# Shaping a nanobody against a Geodermatophilus ABM domain protein

The starting design was a 124-residue nanobody that sat against a largely helical face of an ABM domain-containing protein from Geodermatophilus sabuli, with CDR3 reaching toward the neighboring strands. Nothing was tested in a laboratory: all structures and effects on binding were predicted by a model.

Target sequence: MIIVAGTLTVAPEDREAYLDGCRAVVEQARAAPGCLEFAIGPDLVEDGRITVLERWRGRAELEAFRGSGPDDAQTAVLLAADVTEYDVVRAHDGPPLALPPSIGSPAASALLGKGVRDLRDVAALTERELLSWHGVGPKAVTRLREALAEAGLTFAG

Starting nanobody: QVQLQESGGGLVQAGGSLRLSCAASEHIDGIFADGWFRQAPGKEREFVAAIVRGSGNTYYADSVKGRFTISRDNAKRTQYLQMSSLKPEDTAVYYCAAIGPFPPTRSGGGLNYWGQGTQVTVSS

Structure prediction before any mutation:
Amino acid sequence: MIIVAGTLTVAPEDREAYLDGCRAVVEQARAAPGCLEFAIGPDLVEDGRITVLERWRGRAELEAFRGSGPDDAQTAVLLAADVTEYDVVRAHDGPPLALPPSIGSPAASALLGKGVRDLRDVAALTERELLSWHGVGPKAVTRLREALAEAGLTFAG
Amino acid sequence: QVQLQESGGGLVQAGGSLRLSCAASEHIDGIFADGWFRQAPGKEREFVAAIVRGSGNTYYADSVKGRFTISRDNAKRTQYLQMSSLKPEDTAVYYCAAIGPFPPTRSGGGLNYWGQGTQVTVSS
């Protein structure tokens, strides 16, 4: 999943015209294959500021909609643009599911060093994979299995 | 199909004036501004002027400020570029454009419309 998000800035007196021009683009985007969200709107506080949020199923769908590269015509009439593409690595709904302190410092450090911060991250790993990590022993894996089960999760198959 | 057609180009002596016109064959939805770009031989296309639909705000490249004026007649779907105090450096193919609002950060590219170009030659 790809998120495209940020802001555009136009002269305050141009914002209404800019947003009116966006209607057709938003309708086309929302009808495009793989578009999950496409929103453009005025900022509540800054009169020339516009907020952009897009969600796309994948890069192929985003690139199929986007067409050829940047157009210098559009750049000439904007005061600023600060829009970034984000590759979504993982999305977790709800509050964090913390790693149990009972796994000990060596295992906690090994997990954090691999970017594993949440039990849902642990659920994407196999026990064999975890045991291969320096600092992660059978006792730590047993504690993680117990914590996963309490959260209604299991290790990957 | 929507077409943009430029007219009014030609040969003029330095210090002279020309008025370029650009007419759309039909109404175009999803346009923020109308504008002019130019491309001299061996150079990249560069921005010249734009006028925002609705507000009527105008934007100019530094190289043409005070010499060129952009305007639009909405009823005729026609935009104009009045060029005065022309210099040999203004020699280029001039393209009109209907400019979509989409940002250069790759969201919604391909929504602009371009004319075929008209030659402006300024002799010294």

Numbering runs sequentially along each chain, without an antibody numbering scheme, and every replacement is in the binder.

In CDR1, Phe32 lay against target Asp14, Ala17, Tyr18 and Val77, while CDR2 hydrogen-bonded to target Glu13 and Asp14. In CDR3, Pro101 rested on target Tyr18, Gly21 and Cys22, and Phe102 covered a hydrophobic patch of target Val25, Phe38 and Ile40. The framework met target Asp72, Ala73 and Ala76, with binder Arg45 forming a salt bridge to Asp72. Each candidate was compared with the incumbent, the best design up to that point.

## The hydrophobic surface around target Tyr18 and Val25

The first candidate combined V52A in CDR2 with L111F in CDR3 and was predicted to diminish binding. Val52 had packed against target Asp14, which the shorter alanine only grazed. Phe111 reached target Val25, where leucine had made no lasting contact, but the pose shifted and binder Asn57 lost its hydrogen bond to Asp14. The new hydrophobic contact may not have offset the loosening of CDR2.

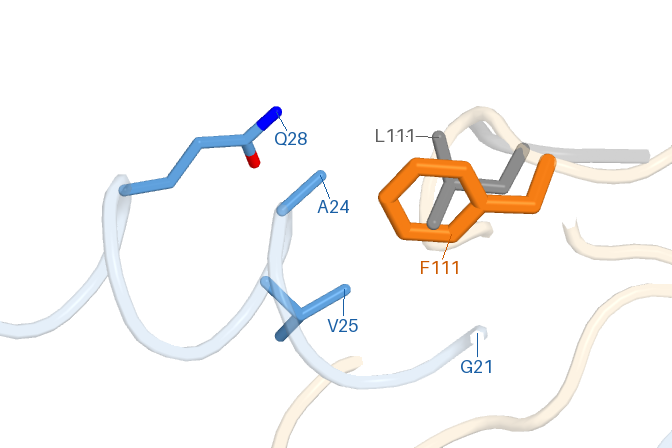
L111F near target Gly21, Ala24, Val25 and Gln28, with the old binder laid onto the new pose, the old side chain gray, the new one orange and target residues blue. These views use one predicted model apiece and draw its polar contacts as dashes; the discussion ignores those that don't recur across predictions.

With F102I alone, the modelled interaction got weaker. Isoleucine gave up the ring's packing on target Val25, Phe38 and Ile40 and lay against Gln74 instead. As the pose moved, its backbone hydrogen bond switched from target Gln74 to Tyr18. A smaller, branched side chain probably could not span the patch, hydrophobic though it was.

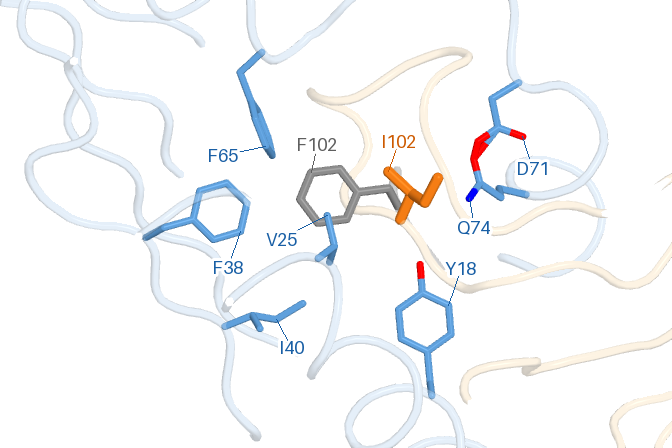
F102I with target Tyr18, Val25, Phe38, Ile40 and Gln74.

F32G together with T105S in CDR3 was computed to be strongly unfavorable. The model could not place this binder reliably, so there were no new contacts to read. Glycine removed the ring that had covered target Tyr18 and Val77, whereas Thr105 had no stable contact to lose, but the two effects could not be separated.

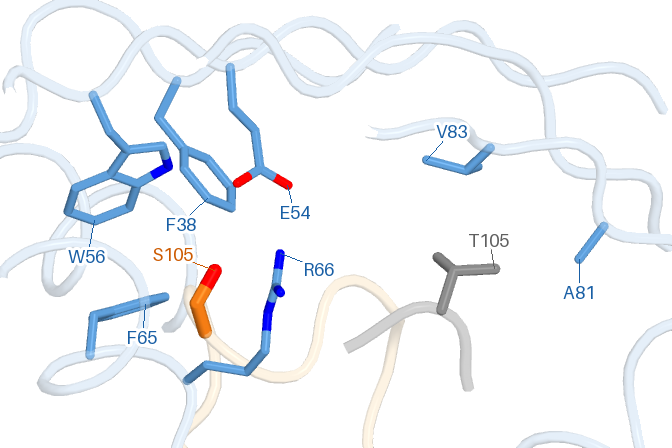
T105S, laid onto the earlier design's pose, near target Phe38, Glu54, Trp56 and Phe65.

Pairing S55A in CDR2 with P101I was predicted to diminish binding. Alanine lacked the hydroxyl with which Ser55 had bonded to target Asp14, and it scarcely reached Glu13. Ile101 kept proline's packing and extended it to target Val25, but binder Phe102 left that residue. One nonpolar contact thus seemed to be traded for another while a polar one was lost.

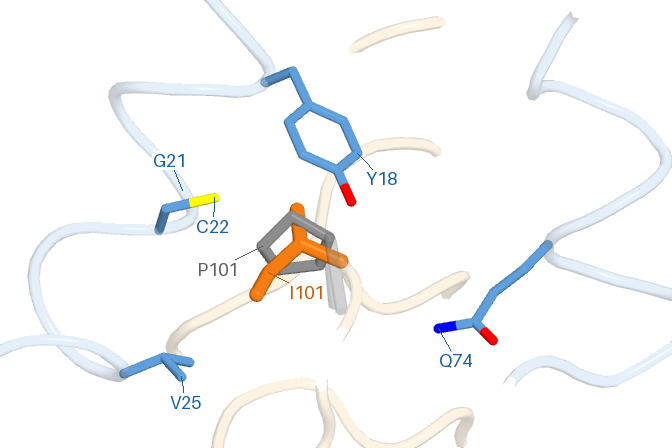
P101I with target Tyr18, Gly21, Cys22, Val25 and Gln74.

The next candidate joined R53I in CDR2 to P101I, and the modelled interaction became weaker. Arg53 had only brushed target Ala17, and isoleucine there found no regular partner. Ile101 still lay on target Tyr18, Gly21 and Cys22, but the backbone bond to Tyr18 passed to binder Phe102, which withdrew from Val25 and Ile40. Proline's restricted backbone may have helped aim the adjacent ring.

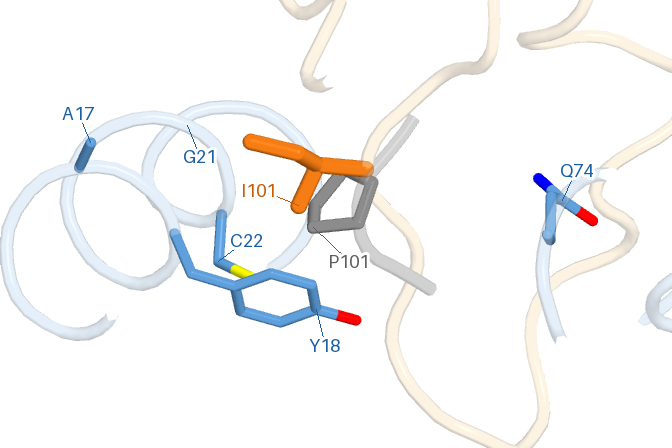
P101I with target Ala17, Tyr18, Gly21 and Cys22.

## The target segment from Asp71 to Gln74 and its surroundings

The combination of S55P, I99K and F102H was computed to be unfavorable. Lys99 exchanged isoleucine's packing on target Ala73 for a salt bridge with Asp72. In the shifted pose, Pro55 rested on target Ala17 without bonding to Asp14, and the more polar His102 no longer covered the hydrophobic patch. An exposed salt bridge competes with water and may have been poor compensation.

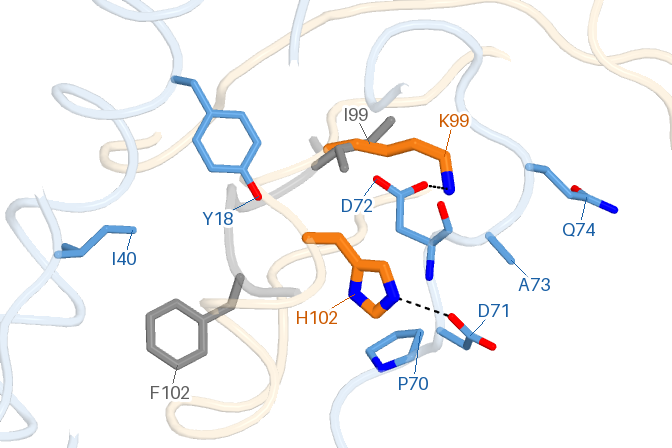
F102H and I99K with target Tyr18, Ile40, Asp72, Ala73 and Gln74.

On its own, I99V was predicted to diminish binding. Valine kept the contact with target Ala73 and added Gln74, yet the pose shifted and binder Phe102 slid from Val25 and Ile40 toward Pro70. Removing a single carbon at the base of CDR3 apparently changed how the rest of the loop sat.

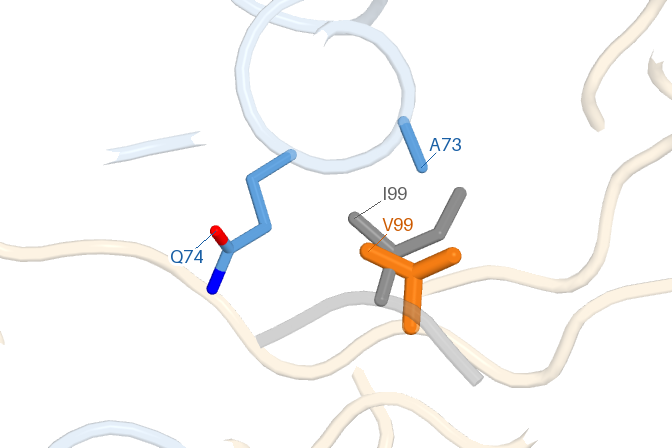
I99V beside target Ala73 and Gln74.

When F32L, I99T and S107G were introduced together, the modelled interaction got much weaker. No dependable pose emerged. Leucine shrank the side chain facing target Tyr18, threonine put a hydroxyl where isoleucine had met Ala73, and glycine added flexibility at a CDR3 position with no firm contact. Any of these could have contributed.

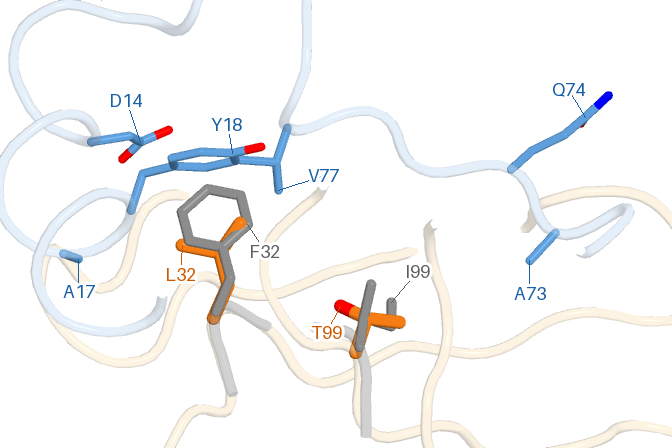
F32L and I99T with target Asp14, Tyr18, Ala73 and Val77.

## The rim near target Gln28 and the neighboring surfaces

The single replacement L111Q was predicted to boost binding, and this candidate became the incumbent. Neither side chain touched the target consistently, so the contacts did not explain the gain. A polar amide may simply have suited a partly exposed position better than leucine did.

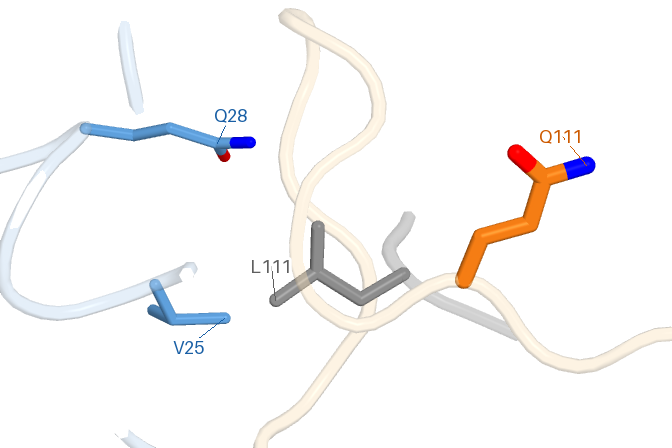
L111Q near target Val25 and Gln28.

Made on this Gln111 background, F32S with T105S was computed to be highly unfavorable. Ser32 retained only target Tyr18 from the ring's broad footprint. Thr105, which lay against target Phe65 in the incumbent, gave way to a serine that hydrogen-bonded to Glu54. The binder moved, losing the Arg45 salt bridge and the backbone bond from Gly100 to target Gln74, losses that may have outweighed the new bond.

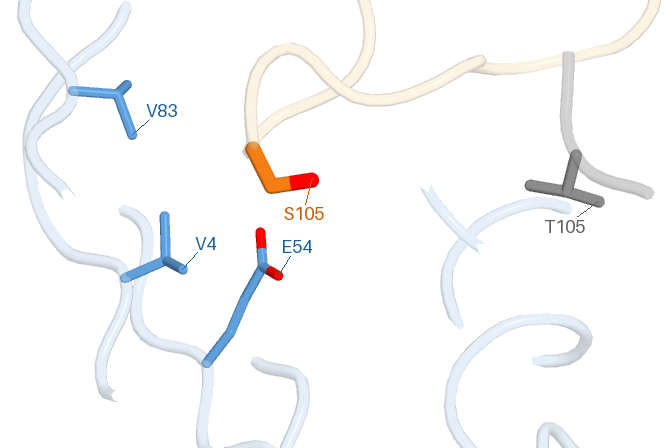
T105S with target Val4, Glu54 and Val83, the old binder laid onto the new pose.

R53V plus P101N made the modelled interaction weaker. Val53 lost arginine's faint contact with target Ala17. Asn101 hydrogen-bonded to the backbone of target Ala17 and Tyr18 but stopped packing on Cys22, and binder Tyr59 lost its bond to Asp14. Burying an amide costs it its bonds to water, so the new polar contacts may have brought little net benefit.

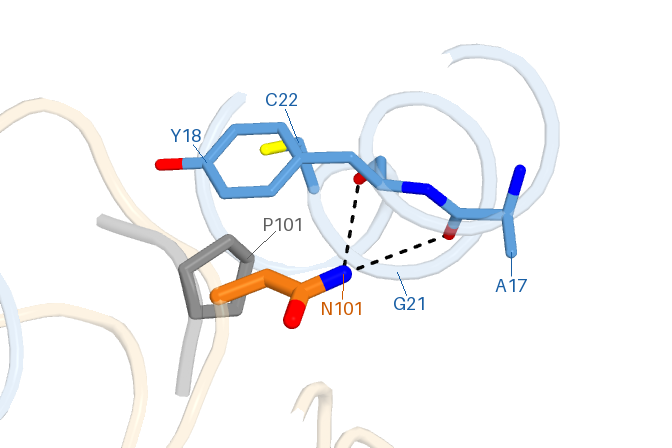
P101N with target Ala17, Tyr18, Gly21 and Cys22.

A candidate carrying G30L in CDR1 and I99M was predicted to diminish binding sharply. Leucine merely skimmed target Gly21 and Ala24, adding little to glycine's light touch. Methionine kept target Ala73 but lost Gln74, which Ile99 also touched in this incumbent. Binder Phe102 left Val25 and Phe38, and although Pro103 picked up Val25, the loop probably fitted less well.

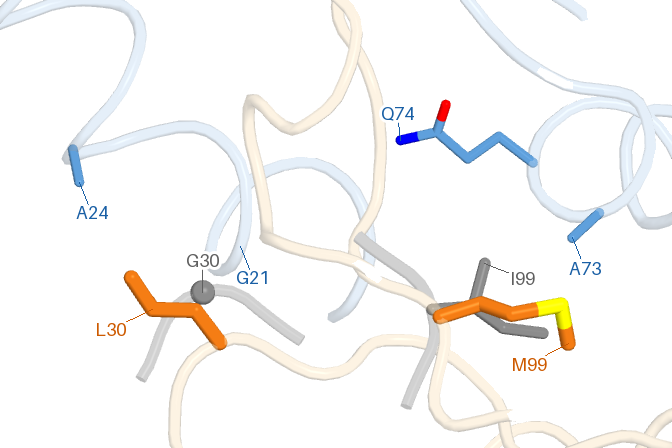
I99M and G30L with target Gly21, Ala24, Ala73 and Gln74.

## The acidic residues at target Asp14 and Asp71

G30K, N57G and N112G together were computed to be very unfavorable. The model settled on no convincing arrangement. Asn57 had hydrogen-bonded to target Asp14, and Asn112 to Asp71 and Gln74. Glycines could supply none of these side-chain bonds, a plausible cause, although the long, charged lysine introduced near target Gly21 may also have mattered.

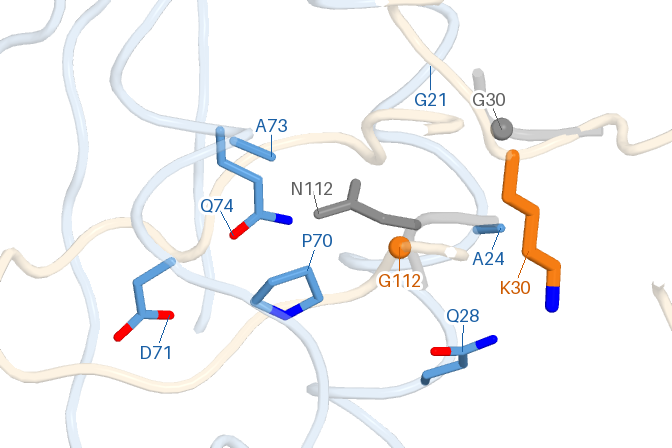
N112G and G30K with target Gly21, Ala24, Asp71 and Gln74.

With S55T and S107P, the modelled interaction grew weaker. Threonine preserved the hydrogen bond to target Asp14 and packed there instead of on Glu13. Pro107 settled against target Phe65, which serine had hardly reached. Both looked reasonable locally, but binder Phe102 came off Val25 and Phe38, and Pro103 may have compensated only partly by meeting Phe38.

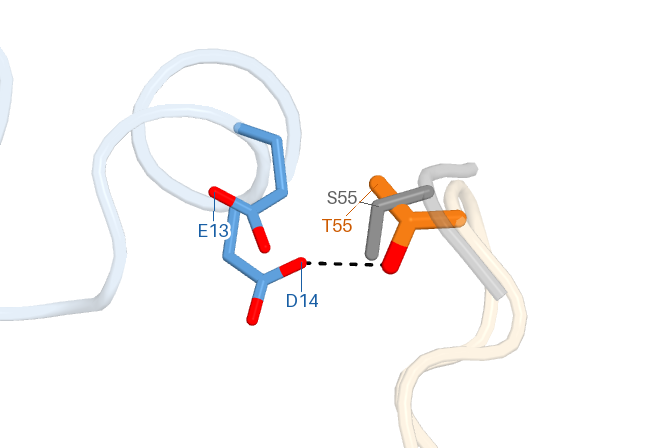
S55T beside target Glu13 and Asp14.

## The middle of CDR3 and the surfaces around it

P104K combined with G108P was predicted to boost binding, and both replacements joined Gln111 in the incumbent. Pro104 had made a backbone hydrogen bond with target Gly67, whereas lysine hovered near Gly69, Asp71 and Asp72. Position 108 stayed at the fringe of target Gln28. Elsewhere, binder Tyr59 gained packing on Val77 and Asn112 on Asp71, while Pro103 left Gly69 and Pro70. These contacts offered no clear explanation, though a positive charge near the aspartates or a differently stiffened loop might have helped.

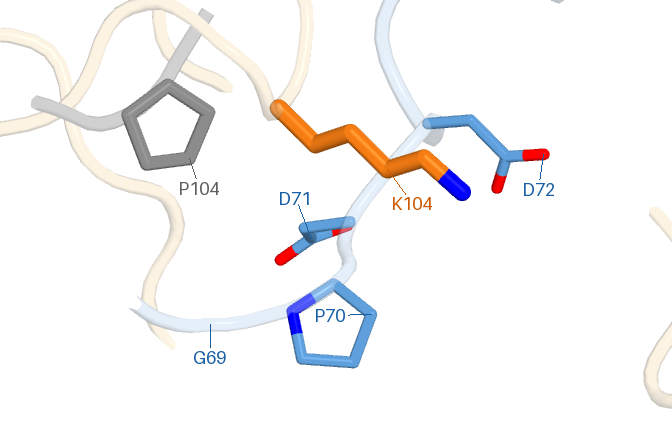
P104K near target Gly69, Pro70, Asp71 and Asp72, with the old binder laid onto the new pose.

The candidate with F32S, P103V and S107P was computed to be favorable, and all three were kept. Pro103 had been in only marginal contact with target Asp71 and Gln74, but in the shifted pose Val103 covered Val25, Phe38 and Ile40. Pro107 packed on target Phe65. Ser32 held only Tyr18, while binder Ala33 and Val52 took over Val77. F32S and S107P had each appeared in a losing candidate, so their effects seemed to depend on context. Valine's fit to the patch was a plausible source of the gain, but it was never tested alone.

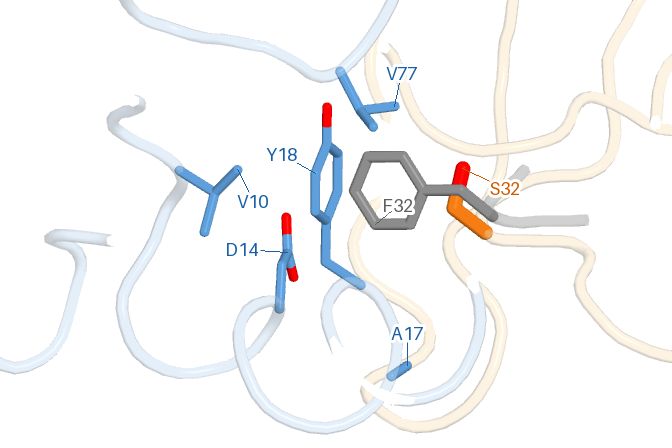
F32S with target Asp14, Ala17, Tyr18 and Val77.

## The whole interface

That candidate was the best overall, carrying F32S, P103V, P104K, S107P, G108P and L111Q. It was predicted to bind far more strongly than the starting design, and its interface was modelled with confidence.

Final nanobody: QVQLQESGGGLVQAGGSLRLSCAASEHIDGISADGWFRQAPGKEREFVAAIVRGSGNTYYADSVKGRFTISRDNAKRTQYLQMSSLKPEDTAVYYCAAIGPFVKTRPPGGQNYWGQGTQVTVSS

CDR3 had rearranged. With Val103 on the hydrophobic patch, Phe102 lay against target Leu8, Pro70, Gln74, Thr75 and Leu78. Lys104 now met target Val83, and Gln111 hydrogen-bonded to the backbone of Gly21. Thr105 nestled among target Phe38, Trp56, Phe65 and Arg66 and bonded to Glu54.

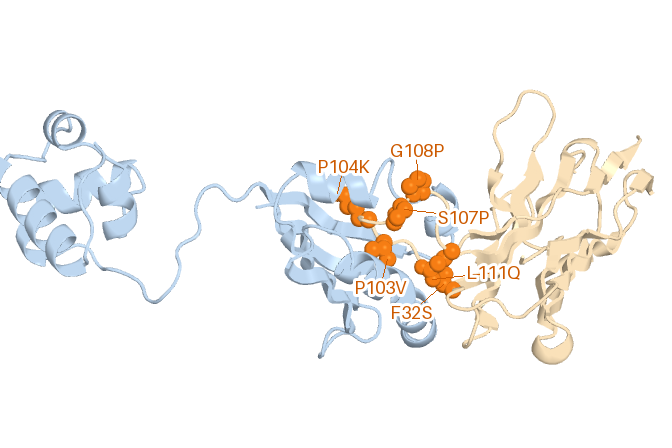
The final complex, with the target pale blue, the binder pale orange and the side chains that differ from the start as orange spheres.

The predictions favored nonpolar cover for target Val25, Phe38 and Ile40, supplied first by binder Phe102 and later by Val103. They favored keeping Ile99 against target Gln74, Pro101 against Tyr18, Gly21 and Cys22, and a large aromatic ring at 102. Target Asp14 appeared to want hydrogen-bond donors, provided by binder Ser55, Asn57 and Tyr59, while Asp71 and Gln74 were served by Asn112 and the CDR3 backbone. Glutamine was preferred to leucine at binder position 111, and the best design kept threonine at 105.

The predictions argued against shortening Ile99 or Phe102 and, less directly, against stripping the polar side chains that faced the aspartates or trading hydrophobic packing for a lone salt bridge. A small residue at binder position 32 fared well only alongside the remodelled CDR3, so the favored approach was to judge each side chain together with the loop around it.